# Designing a minibinder against an SseB C-terminal domain protein

A tyrosine near the target's C terminus offers a binder both an aromatic face and a hydroxyl group, alongside several strands bearing greasy side chains. The target is a bacterial enhanced serine sensitivity protein SseB C-terminal domain-containing protein, and the binder has 68 residues. All structures here are computer models, and all effects on binding are predicted from them, not measured.

Target sequence: MHVGLCPPSVPTDALVPALQALFTREPAVRAAYLVEMHRGAERSDVSLMLTLAVTKGSEERLVQLTSLELNSLSPPPAMAVSMTCVSPDAPPPEYCHHGIQFYGT

Starting binder: SKRAELFRLAREALREYRAGKITEEEYQRRMKIIQEEFNEYMKEAFSEVNPDEVEGLKFYLVPKLNAQ

Every mutation is in the binder, and each mutant is built on and compared with the best design so far.

## Mutant 1

Binder V62, in the C-terminal loop, rests against target S67, L70, V81 and M83. What does V to I at position 62 do?

Prediction: Essentially no change, and the mutation is not kept. Isoleucine gives up the L70 contact but retains the others, including a backbone hydrogen bond to target V81. Either branched side chain seems to fit.

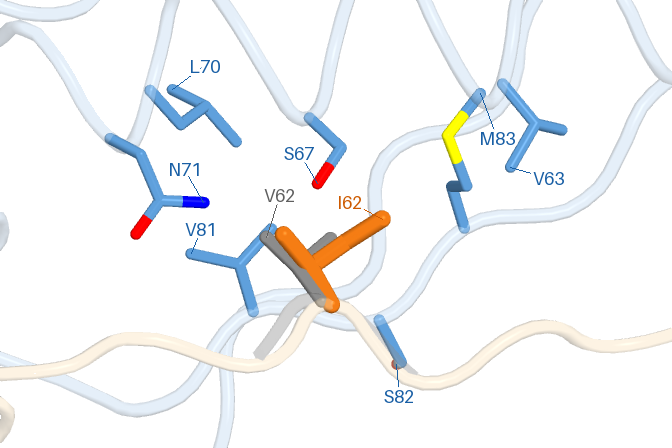
V to I at position 62 near target S67, L70, V81 and M83, with the old side chain gray, the new one orange and target residues blue. Throughout, dashed lines are the polar contacts of just the one model drawn; some don't hold up in repeat predictions, and the text doesn't count them.

## Mutant 2

Binder A45 touches target R39, binder E53 lies on target P93 and E94, and binder K58 forms a salt bridge with target E60. What follows from A to S at position 45, E to P at 53, K to S at 58 and V to I at 62?

Prediction: A large loss, so all are dropped. Those side-chain contacts disappear, as does the salt bridge from binder R3 to target D45. Proline may also disturb the short third helix. Isoleucine was harmless alone, which points toward the other three without singling one out.

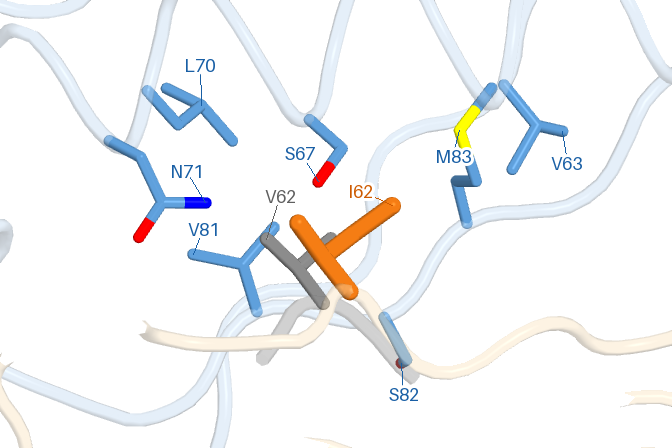
V to I at position 62, with target S67, L70, V81 and M83.

## Mutant 3

Binder L57, a loop residue, grazes target T84, C85, V86 and Y95. How does L to E at position 57 fare?

Prediction: A loss, and leucine stays. Glutamate packs against target Y95 and hydrogen-bonds to it, but that probably fails to repay the cost of putting a charge in largely nonpolar surroundings.

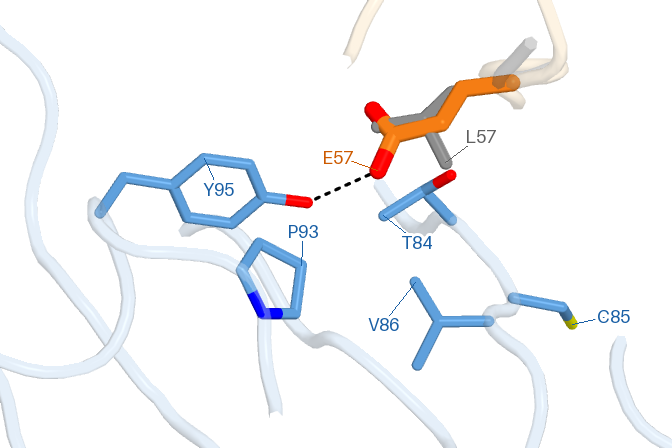
L to E at position 57, with target T84, C85, V86 and Y95.

## Mutant 4

Near the binder's tail, N66 only brushes target P76. What about N to R at position 66?

Prediction: Binding is expected to stay about level, and the mutation is set aside. Arginine finds no lasting partner and presumably faces solvent.

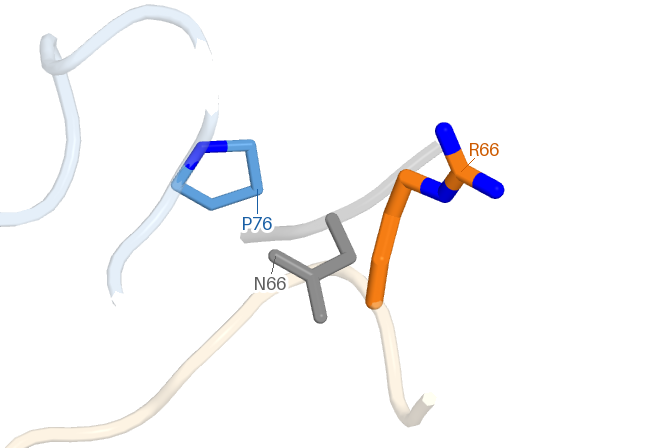
N to R at position 66, beside target P76.

## Mutant 5

Binder F46, on the second helix, sits against target L5, M37, M49 and Y95. What is the effect of F to W at position 46?

Prediction: No real difference, so phenylalanine remains. Tryptophan meets the same residues, suggesting that this hydrophobic patch accepts a larger ring without rewarding it.

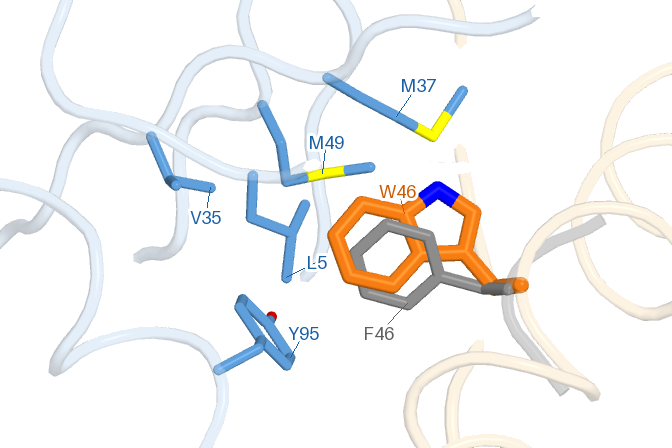
F to W at position 46, among target L5, M37, M49 and Y95.

## Mutant 6

Binder L61, in the C-terminal loop, makes faint contact with target V81 and S82. What happens with L to W at position 61?

Prediction: A large loss, and the mutant is discarded. Tryptophan only skims target V81. Despite some new packing elsewhere, binder V62 leaves target M83, and hydrogen bonds from binder P63 to target N71 and binder Y41 to target R39 break. The bulky ring may push the loop out of place.

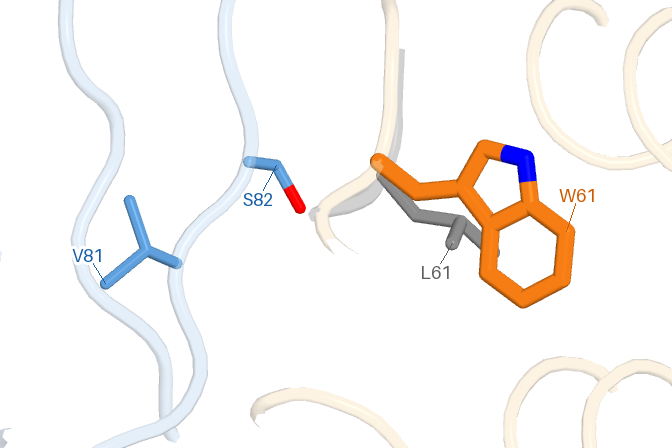
L to W at position 61, with target V81 and S82.

## Mutant 7

Binder E53 hydrogen-bonds to the backbone of target E94, close to that residue's own negative charge. How does E to D at position 53 compare?

Prediction: Roughly even, and it is not adopted. Aspartate still packs on target P93 and E94 and bonds to the backbone of both E94 and Y95. Either acid appears able to do this job.

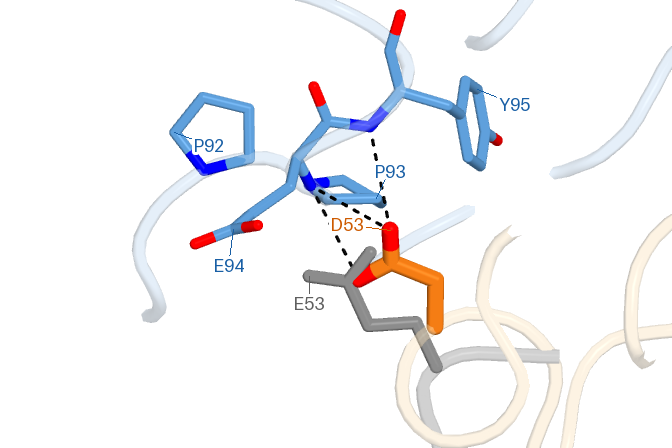
E to D at position 53, with target P93, E94 and Y95.

## Mutant 8

Binder Y60 lays its ring on target E60 and V63 while its backbone pairs with target M83. What comes of Y to N at position 60?

Prediction: The model shows a loss, so tyrosine is retained. The backbone pairing and V63 contact survive, but the contact with target E60 goes. Asparagine is probably too small to cover this helix surface.

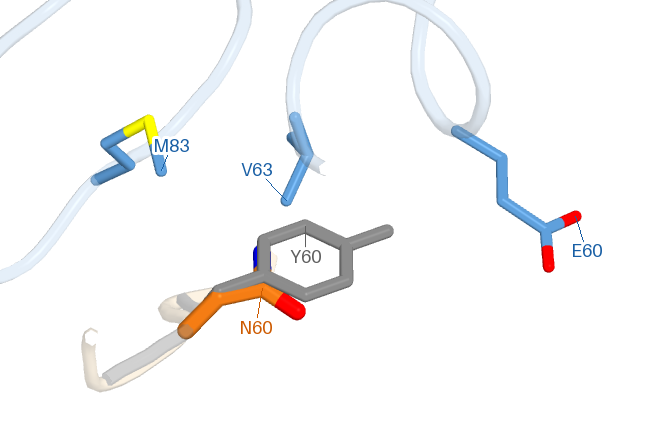
Y to N at position 60, with target E60, V63 and M83.

## Mutant 9

Binder E48 touches target M1, binder N50 and L57 hover near target Y95, and binder K58 pairs with target E60. What results from E to Y at position 48, N to K at 50, L to I at 57 and K to N at 58?

Prediction: Together they bring a loss, and none is kept. Binder K50 gains a salt bridge to target E94, and binder I57 takes over the packing on target T84 from binder F59. The bridge to target E60 vanishes and the M1 contact fades. These losses may outweigh the gains, but no single cause is isolated.

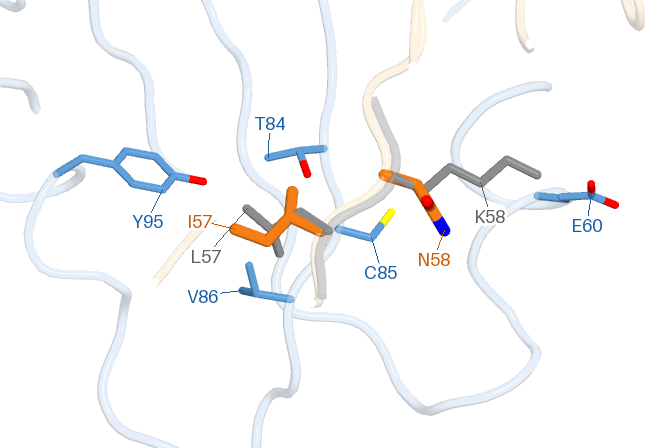
K to N at position 58 and L to I at position 57, with target E60, T84, V86 and Y95.

## Mutant 10

Four binder residues sit at the fringes: S1 near target D45, N50 near target E94 and Y95, and K64 and L65 near target N71. What do S to D at position 1, N to F at 50, K to Q at 64 and L to A at 65 do?

Prediction: A gain, and all four carry forward. Binder F50 packs on target L5 and Y95, extending the hydrophobic contact. Binder Q64 touches target A80 and hydrogen-bonds to the V81 backbone, while the backbone of binder A65 bonds to target N71. These plausibly offset placing binder D1 near the like-charged target D45, though credit belongs to the set.

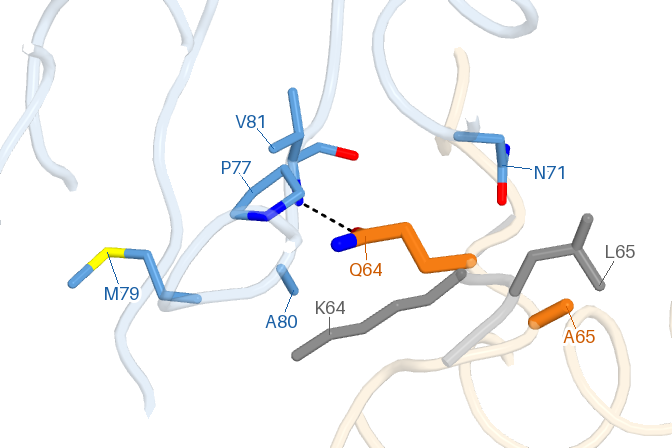
K to Q at position 64 and L to A at position 65, with target N71, A80 and V81.

## Mutant 11

Binder R3, on the first helix, forms a salt bridge with target D45. What does R to I at position 3 bring?

Prediction: A gain, making this the best design so far. Isoleucine packs on target D45 and S47. The backbones of binder K2 and I3 now hydrogen-bond to target D45, and binder D1 bonds to target S44. The compact side chain probably lets the helix tip settle closer, which seems worth more than the salt bridge.

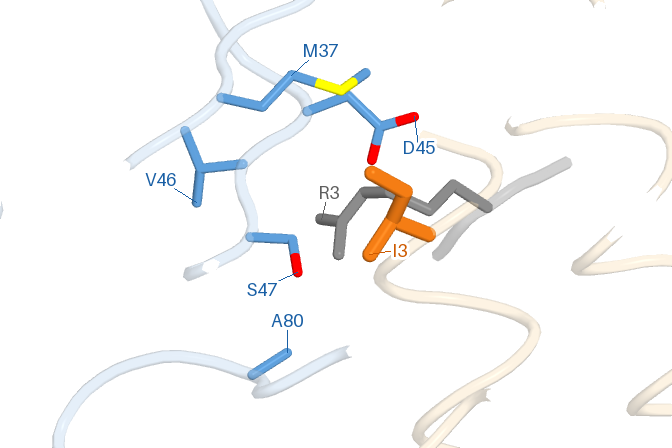
R to I at position 3, with target D45, V46 and S47.

## Mutant 12

Binder L14, on the first helix, grazes target N71. Binder F46 and L57 flank target Y95, and binder Y60 now covers target E59 and V63. What follows from L to Y at position 14, F to W at 46, L to I at 57 and Y to N at 60?

Prediction: The set gives a large loss and is dropped. Binder Y14 finds no stable contact, binder N60 leaves target E59, and binder M42 and V62 shed some packing. Asparagine at 60 was costly alone and likely contributes, whereas tryptophan at 46 was neutral.

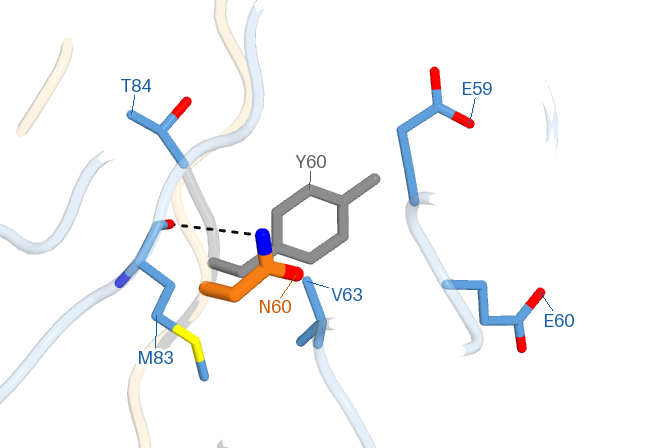
Y to N at position 60, with target E59, E60, V63 and M83.

## Mutant 13

Binder E53 still lies on target P93 and E94, bonding to the latter's backbone. How does E to Y at position 53 fare?

Prediction: A loss, so glutamate stays. Tyrosine keeps only the P93 contact. Since aspartate was tolerated, the likely requirement is a carboxylate that accepts hydrogen bonds from the target backbone.

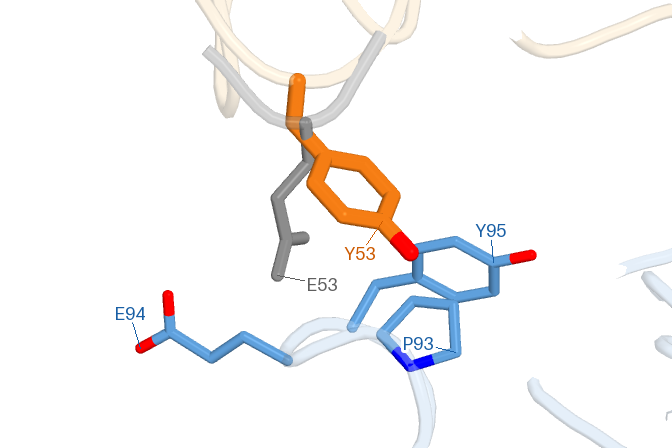
E to Y at position 53, with target P93, E94 and Y95.

## Mutant 14

Binder E44 brushes target R39, and binder E48 now forms a salt bridge with it. Binder L57 lies near target Y95, and the backbone of binder P63 bonds to target S67. What about E to D at position 44, E to V at 48, L to K at 57 and P to A at 63?

Prediction: A large loss, and none carries forward. The salt bridge goes, as do the hydrogen bonds from binder positions 1 to 3. Binder A63 meets target L70 and V81, suggesting a shifted loop, and binder K57 brings charge to a mostly nonpolar spot. The blame cannot be divided.

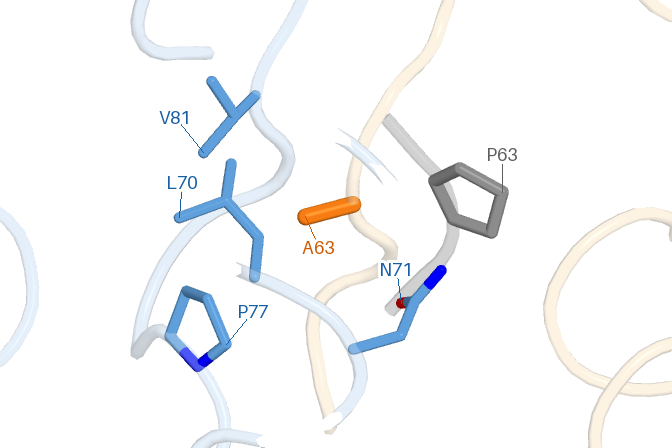
P to A at position 63, with the old binder laid onto the new pose, near target L70, N71 and V81.

## Mutant 15

Binder E36, on the second helix, has no regular contact with the target. What does E to D at position 36 do?

Prediction: Little changes, and the mutation is left out. Aspartate also stays clear of the target and preserves the charge.

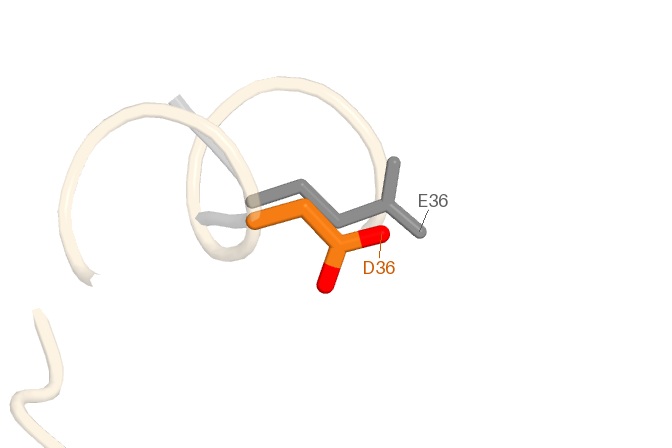
E to D at position 36, with no target residue close enough to draw.

## Mutant 16

Binder A67, in the tail, lightly touches target P76. What is the effect of A to L at position 67?

Prediction: A gain, and leucine is kept. It packs on target M79 and A80, while binder Q64 adds a hydrogen bond to the M79 backbone. The longer hydrophobic side chain probably anchors the tail against this target loop.

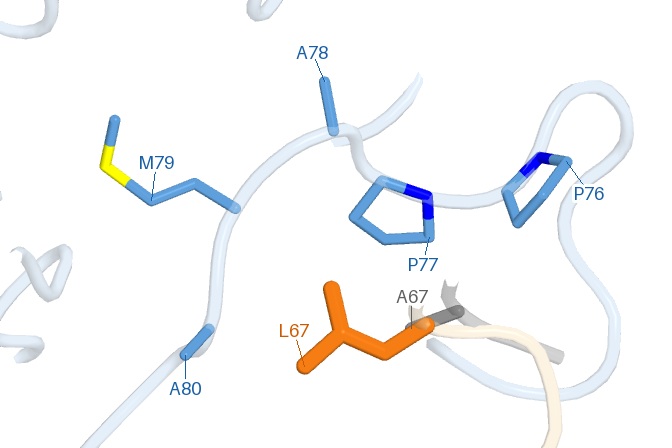
A to L at position 67, with target P76, M79 and A80.

## What this target wants

The best design overall combines mutants 10, 11 and 16, a large predicted gain over the start.

Final binder: DKIAELFRLAREALREYRAGKITEEEYQRRMKIIQEEFNEYMKEAFSEVFPDEVEGLKFYLVPQANLQ

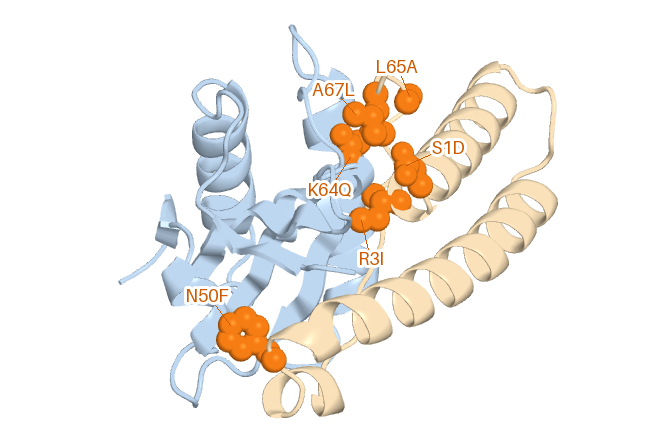
The final complex, with the target pale blue, the binder pale orange and side chains that differ from the start as orange spheres.

The predictions favor hydrophobic coverage of target L5, M37, M49 and Y95, supplied by binder M42, F46 and F50, although F50 was never tested alone. They also favor a loop that pairs its backbone with target V81 and M83, with tyrosine at binder position 60 and valine or isoleucine at 62.

At the edges, the models prefer isoleucine at binder position 3 against target D45 and S47, an acid at 53 for the backbone of target E94 and Y95, and leucine at 67 on target M79 and A80. Glutamine at 64 adds hydrogen bonds to the target backbone as part of a favorable set.

They argue against charge at binder position 57, tryptophan at 61, asparagine at 60 and tyrosine at 53. A larger ring at 46 or the swaps tried at 36 and 66 offer no predicted benefit.